Q: The target is the YbjN domain-containing protein from Arachnia propionica.

Target sequence: MTALTAEEFITWANRLAGLPWPMALEEFTAVAVKDFGWDLGNGGKHFIATFSGHVEFVMFSVNDRNEIDDVLFFIARGDPGERENILSLNDLFVAYVSAGTEAWGREVHKKLGKEQSATWKIRDGRILNLERSSKVILFTFYTPQGARYYE

Starting minibinder: MKLTREEAEKILRRLGLKPENVDFEKAQKAIKEYLKKAKNGKEKQIVKELKKFLFILAAEQGREEPPPFFFS

A model of the two together, with the target as the first chain:
């Protein structure tokens, strides 16, 4: 299983949330490459980020003005076919939510059970979201503009 | 607009896809066609949510790399 620690998750979430949104794709790309050390993926359609000795694809979307609406990547992955990973992903999700609540306050939405999610609304319309499936935990950051249609 | 998993699966089936075993090349074509028909910000947000759901499904189904259509 590959996963960020809860501390690493909070650090990356805060780095993204702290940027001067709105940002054009080119502006964000410069920060991602120079400051985050991410590589621009093939065709400019994703980044490749290195997290504590493992890599993840970083996906994003843009609006009609070529400004970033969201940035998303997996913060945890279970190994294929491992039952122990399912239990570990549940424990990680609980730890991530606990850390998020400490950092950003009570989540505005939380779903528990087989498919889990948690959402925080933070300053100036920015949204942080976690979604857990049986195999992954996905972190999504929504810029103020990208959050416009969230609800 | 946030989609539930059930809502996202319903849309994928309407597009001719099987959520339990997605053909991601077919999904790419279907998402492109859906986006061409999207007339407003709400409909474009649905496309973004479907792409996110497909990103999760790809990982669940053992793909290590995301399909290219996730960009924009």
């Amino acid at each position: 299983m590959t996963a960020l620690t809860a501390e690493e998750f909070i650090t990356w979430a805060n780095r993204l949330a702290g940027l001067p949104w709105p940002m054009a794709l080119e502006e964000f790309t410069a920060v991602a490459v120079k400051d985050f050390g991410w590589d621009l993926g093939n065709g400019g359609k994703h980044f490749i980020a290195t997290f504590s000795g493992h890599v993840e694809f970083v996906m994003f979307s843009v609006n009609d003005r070529n400004e970033i609406d969201d940035v998303l990547f997996f913060i945890a992955r279970g190994d294929p076919g491992e039952r122990e990973n399912i239990l570990s992903l549940n424990d990680l999700f609980v730890a991530y939510v606990s850390a998020g609540t400490e950092a950003w306050g009570r989540e505005v939405h939380k779903k528990l059970g087989k498919e889990q999610s948690a959402t925080w609304k933070i300053r100036d319309g920015r949204i942080l979201n976690l979604e857990r499936s049986s195999k992954v935990i996905l972190f999504t950051f929504y810029t103020p503009q990208g959050a416009r249609y969230y609800e | 607009m946030k989609l539930t998993r059930e809502e996202a699966e319903k849309i994928l089936r309407r597009l001719g896809l099987k959520p339990e075993n997605v053909d991601f090349e077919k999904a790419q074509k279907a998402i492109k066609e859906y986006l061409k028909k999207a007339k407003n910000g709400k409909e474009k947000q649905i496309v973004k949510e479907l792409k996110k759901f497909l990103f999760i499904l790809a990982a669940e189904q053992g793909r290590e790399e995301p399909p290219p259509f996730f960009f924009s």

All structures and outcomes here are computed predictions, with no experimental confirmation.

Would you keep the binder variant K48->L/I56->L/F71->V or drop it?

A: Drop it; predicted binding suffers. In the binder's third helix, L48 cannot make lysine's salt bridge to target D69, while L56 still rests against target L138. In the tail, position 71 moves from target K45 to V62. The binder's N-terminus also loses backbone hydrogen bonds to target Y149 and Y150. The lost polar contacts may explain the decline.

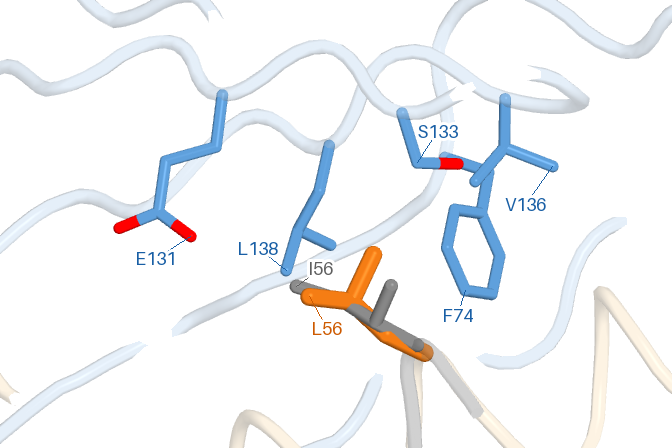
I56->L near target E131, V136 and L138, with the old side chain gray, the new one orange and target residues blue. Throughout, dashed lines are the polar contacts of just the one model drawn; the text goes by what most predictions agree on, which may be fewer bonds.

Q: With R5->K/I56->R/A59->L, does the binder become less sticky toward the target?

A: Yes, far less sticky in the prediction. K5 in the first helix keeps the salt bridge to target E115, and L59 in the third reaches target V136 as well as F74. But R56 leaves target L138 to pair with target E131. Binder K52 loses both those partners, and binder F55 loses L138. A charge at 56 probably disrupts a hydrophobic patch.

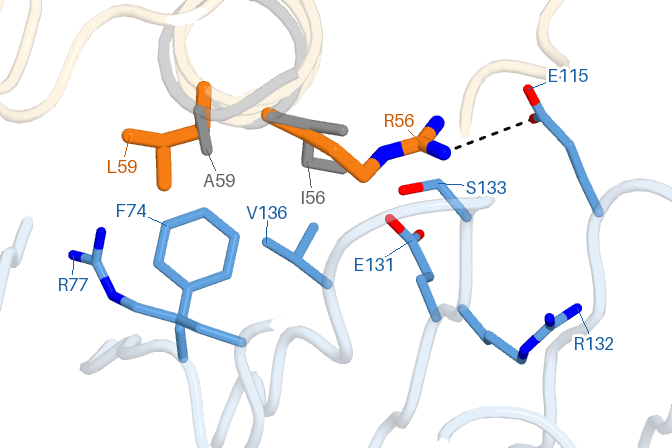
I56->R/A59->L near target F74, E131 and V136.

Q: Where does A8->R/Q45->S/K48->M land relative to the starting design?

A: Above it in predicted binding, so it becomes the current lead. R8 gives the first helix a salt bridge to target E131, where alanine had no stable contact. In the third helix, S45 keeps glutamine's contact with target Y149 and adds a hydrogen bond to its backbone. M48 gives up target S61 and D69 to lie against Y149, an aromatic partner suited to methionine. Any of these could contribute.

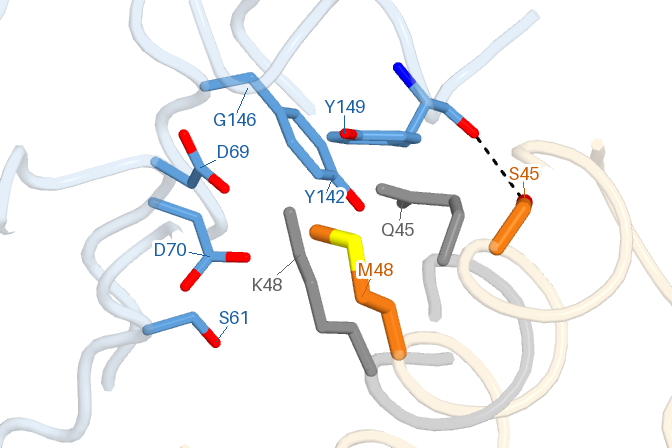
Q45->S/K48->M near target S61, D69 and Y149.

Q: Tighter or looser binding after R8->Q/E60->R/E65->R?

A: Much looser, as modelled. In the current lead, R8 pairs with target E131, E60 in the third helix hydrogen-bonds to target S133 beside K135, and E65 in the tail touches target F57. The variant cannot be placed reliably, so its contacts are unknown. Removing a salt bridge and reversing charges plausibly spoils the electrostatic match.

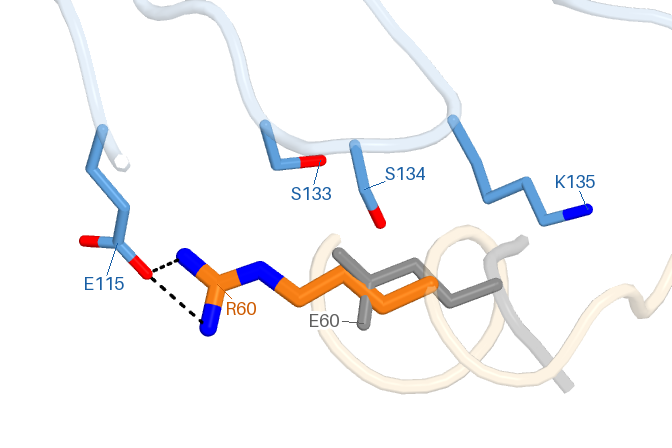
E60->R near target S133, S134 and K135.

Q: Is K44->E/S45->T/E60->K expected to increase affinity?

A: No; a large decrease is expected. Third-helix positions 44 and 45 both let go of target Y149, and K60 forms a salt bridge with target E131 in place of the hydrogen bond to target S133. The binder sits differently altogether, perhaps because the reversed charges favor other partners.

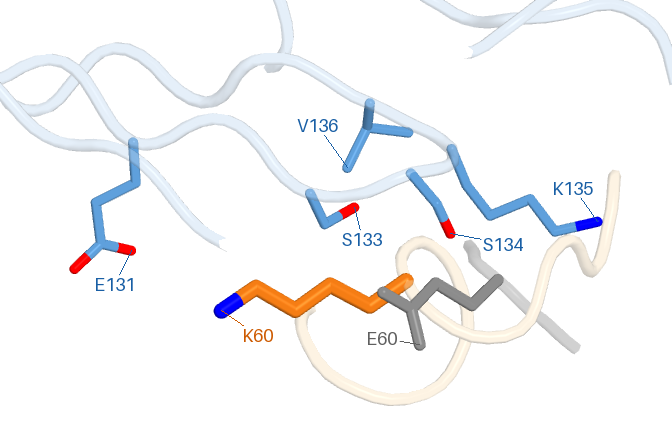
E60->K near target E131, S133 and K135.

Q: If we make F55->Y/F71->Y, do we lose affinity?

A: Yes, predicted affinity falls. F55, in the third helix, nestles among target M59, L72, F74 and L138, and tyrosine loses the L72 contact. Y71 settles against target K45, which phenylalanine only grazes in the current lead. A hydroxyl may be unwelcome in the greasy site around 55, though this trial cannot separate the swaps.

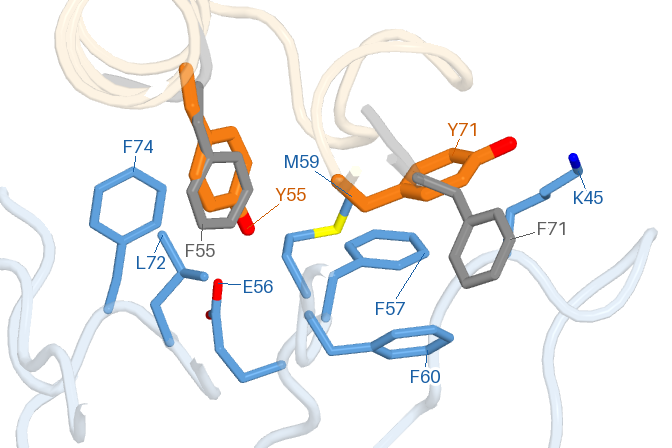
F55->Y/F71->Y near target K45, M59, L72 and F74.

Q: Would you keep K2->F/S72->N or drop it?

A: Keep it; predicted binding improves, making this the current lead. Near the N-terminus, K2 has no lasting contact, whereas F2 lies against target T119, Y142 and Y150. Binder S45, M48 and E49 also engage target Y150. At the C-terminus, N72 loses serine's hydrogen bond to the backbone of target V62, so the new aromatic packing seems the likelier source of the gain.

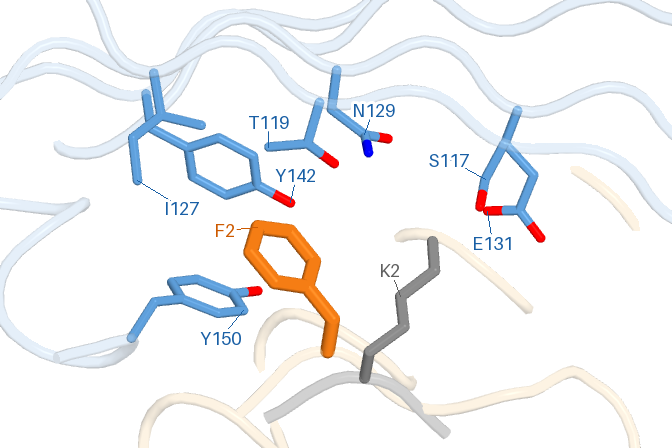
K2->F near target T119, Y142 and Y150.

Q: Where does A59->I/F69->S land relative to the current lead?

A: On par in predicted binding, so neither swap is carried forward. I59 adds target V136 to alanine's contact with target F74, but binder K52 loses its polar bonds to target N129 and E131, possibly offsetting that. Tail position 69 stays off the target either way.

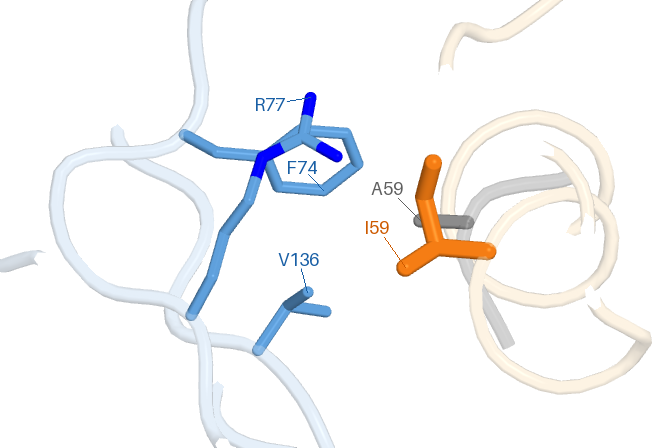
A59->I near target F74, R77 and V136.

Q: Tighter or looser after T4->S/G41->N/K42->E?

A: Neither, really, in the prediction, and the current lead stays. In the third helix, N41 leans on target Y149, which glycine only brushes. Position 42 and loop position 4 remain marginal before and after. Binder K52 again loses its bonds to target N129 and E131.

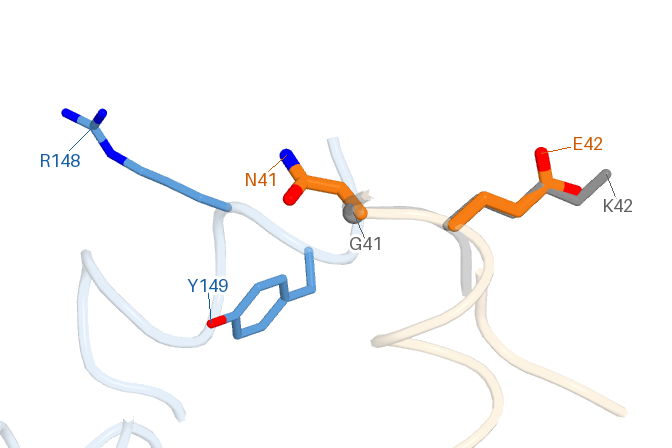
G41->N/K42->E near target R148 and Y149.

Q: Is K42->F/E60->V expected to increase affinity?

A: No; a decrease is expected. F42 makes fuller contact with target Y149 than lysine does, but binder K44 loses its own. V60 bonds to target K135 through the backbone, yet has no polar side chain for target S133. That missing hydrogen bond may be part of the cost.

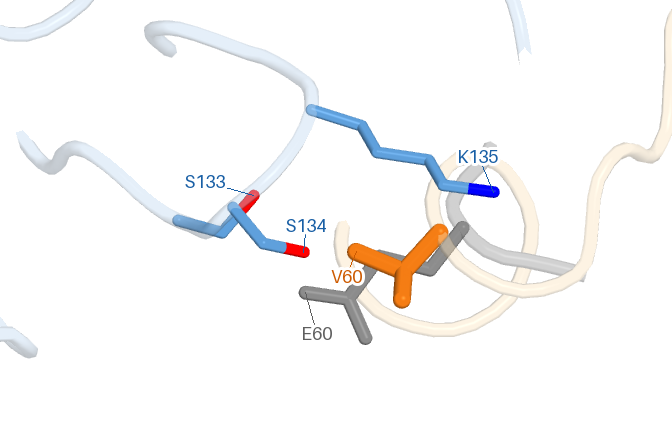
E60->V near target S133, S134 and K135.

Q: If we make E6->Q/E60->M, do we lose affinity?

A: Yes, computed affinity falls. Position 6, in the first helix, goes from no stable contact to skimming target E115. M60 stays against target K135 but loses the bond to target S133, and binder M48 comes away from target Y149 and Y150. Glutamate seems a better match for this polar, lysine-bearing target loop.

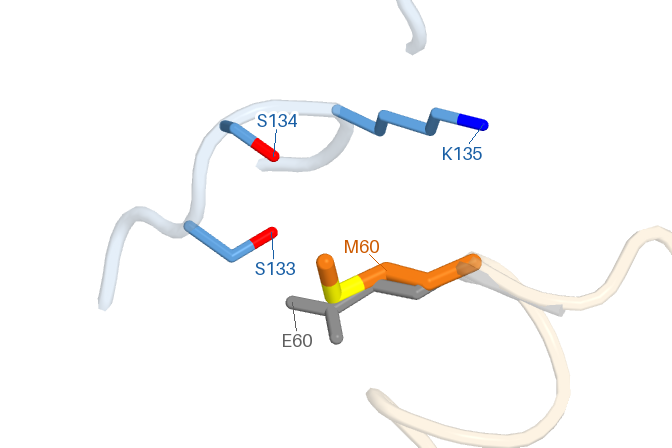
E60->M near target S133, S134 and K135.

Q: Would you keep F2->M/E60->Y or drop it?

A: Drop it; predicted binding suffers badly. M2 retains target Y150 but loses T119 and Y142, suggesting that a flexible chain cannot replace the ring. Binder M48 also parts from target Y149 and Y150. Y60 does hydrogen-bond to target S133 and S134, so bonding to that loop is not enough to rescue the variant.

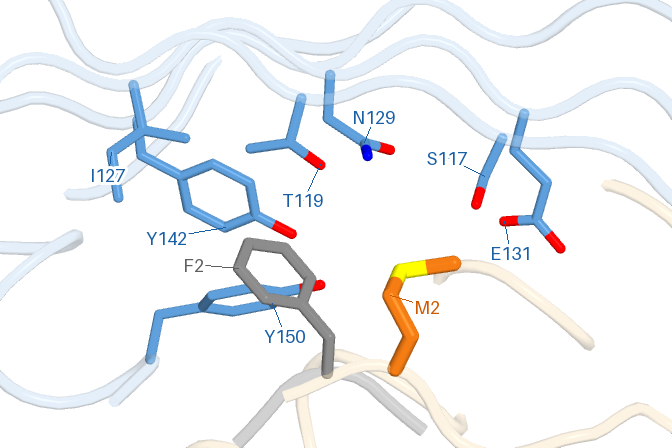
F2->M near target T119, Y142 and Y150.

Q: With G41->N/F53->L, does the binder become less sticky?

A: No, it is predicted to be stickier, and becomes the current lead. Unlike glycine, N41 hydrogen-bonds to the backbone of target R148 and rests on target Y149. Position 53, also in the third helix, stays off the target, but neighboring K52 trades its bonds to target N129 and E131 for packing against T140 and Y142. G41->N brings no gain in its earlier combination, so L53 may help indirectly, or the earlier companion swaps may mask a benefit.

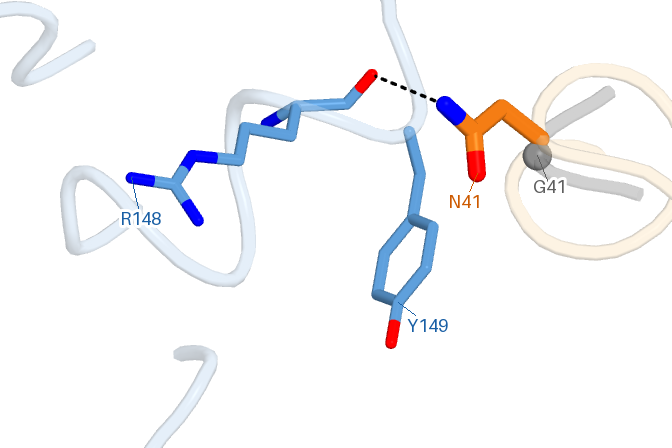
G41->N near target R148 and Y149.

Q: Where does A59->V/E64->D land relative to the current lead?

A: On par, as computed, so it is set aside. V59 reaches beyond target F74 to R77 and V136, while tail position 64 only grazes target F57 with either acid. The extra packing brings no evident benefit.

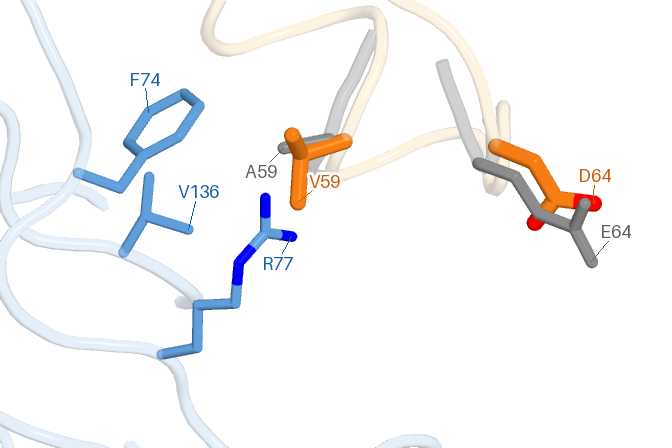
A59->V/E64->D with target F74, R77 and V136.

Q: Tighter or looser after S45->D/P67->D/F71->M?

A: Far looser, by prediction. D45 keeps target Y149 but loses Y150, and binder M48 loses target G146, Y149 and Y150. In the tail, D67 gives up proline's faint touch on target M59, and M71 holds target K45 without the ring's contacts to M59 and F60. Both a charge beside the tyrosines and thinner tail packing could hurt.

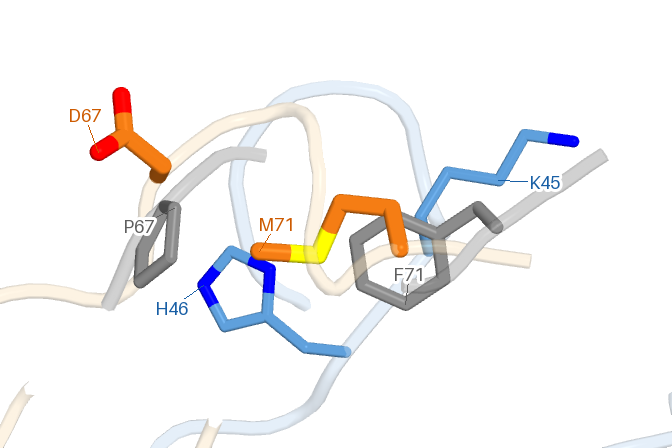
P67->D/F71->M with target K45 and H46, the old binder laid onto the new pose.

Q: Is R8->Y/F70->Y expected to increase affinity?

A: No; a decrease is expected. Y8 loses the salt bridge to target E131 and finds no replacement, while tail position 70 shifts from target M59 to F60. Binder F2 loses much of its packing, and binder E49 ends up near target E131. Arginine may help by offsetting that negative charge.

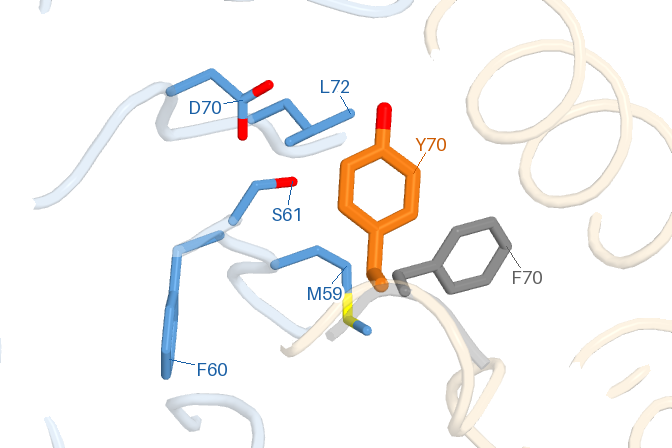
F70->Y near target M59, F60 and S61.

Q: If we make R14->E/A59->V, do we lose affinity?

A: No, predicted affinity holds, and the current lead is unchanged. Position 14, in the first helix, has no stable target contact with either charge, which probably explains its tolerance. V59 again adds target R77 and V136.

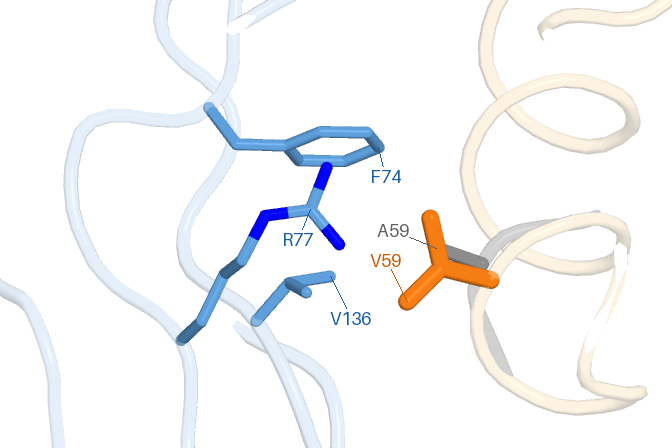
A59->V near target F74, R77 and V136.

Q: Would you keep Q28->A/A59->V or drop it?

A: Either way; predicted binding hardly shifts, so the current lead stays. Position 28, in the second helix, is off the interface before and after. V59 makes the same added contacts, suggesting room for valine but no need for it.

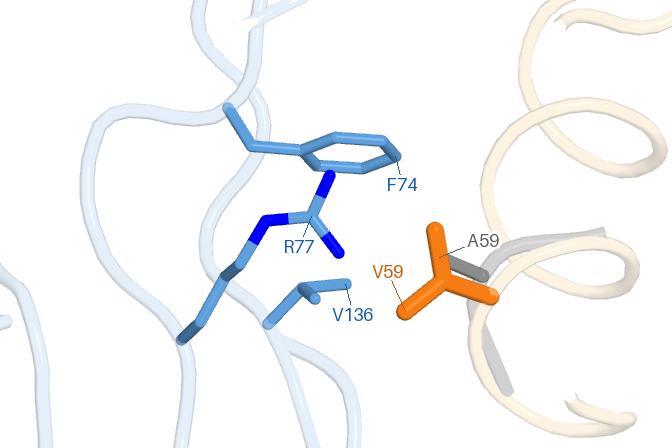
A59->V beside target F74, R77 and V136.

Q: With K44->F/E49->F, does the binder become less sticky?

A: Yes, much less sticky, as modelled. F44 touches target Y149 as lysine does, but F49, in the same helix, loses glutamate's hydrogen bond and packing with target Y150. Binder F2 also loses target I127 and Y142. Added aromatic rings apparently cannot replace a well-placed polar contact here.

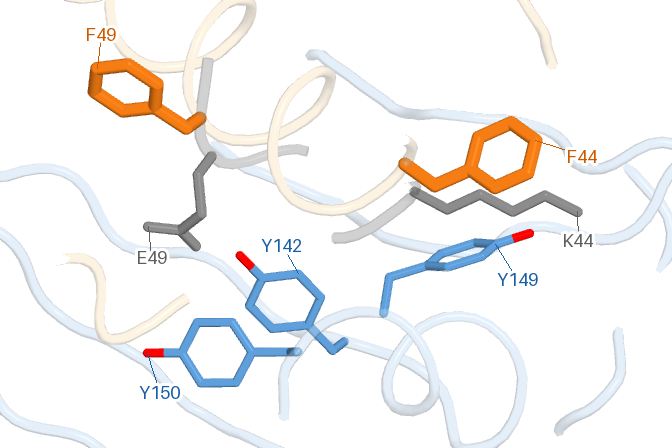
K44->F/E49->F near target Y142, Y149 and Y150.

Q: Which design comes out best overall?

A: The one carrying K2->F/A8->R/G41->N/Q45->S/K48->M/F53->L/S72->N. It is predicted to bind far better than the start, with a confidently modelled interface.

Its sequence: MFLTREEREKILRRLGLKPENVDFEKAQKAIKEYLKKAKNNKEKSIVMELKKLLFILAAEQGREEPPPFFFN

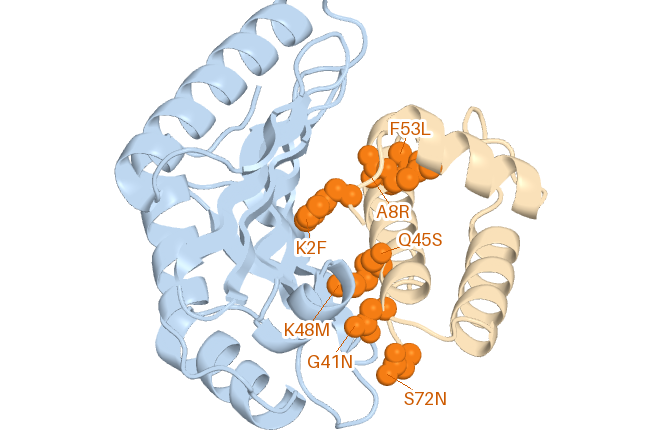
The final complex, with the target pale blue, the binder pale orange and side chains that differ from the start as orange spheres.

Q: What does this target want from a binder?

A: The predictions favor close packing around target Y142, Y149 and Y150: an aromatic F2 and a flexible, nonpolar M48, supported by K44, a small neutral S45 and hydrogen bonds from N41, E49 and K52. The hydrophobic patch of target M59, L72, F74 and L138 suits binder F55 and I56, with alanine sufficient at 59. In the tail, P66, F70 and F71 gather around target M59. Binder R5 and R8 supply positive charges for target E115 and E131, and binder E60 meets target S133 and K135.

The predictions argue against replacing F2, R8 or E49, putting a charge at 45 or 56, or adding a hydroxyl at 55. Every variant that replaces E60 also fares worse. Because the swaps come in groups, these preferences for single positions remain inferences.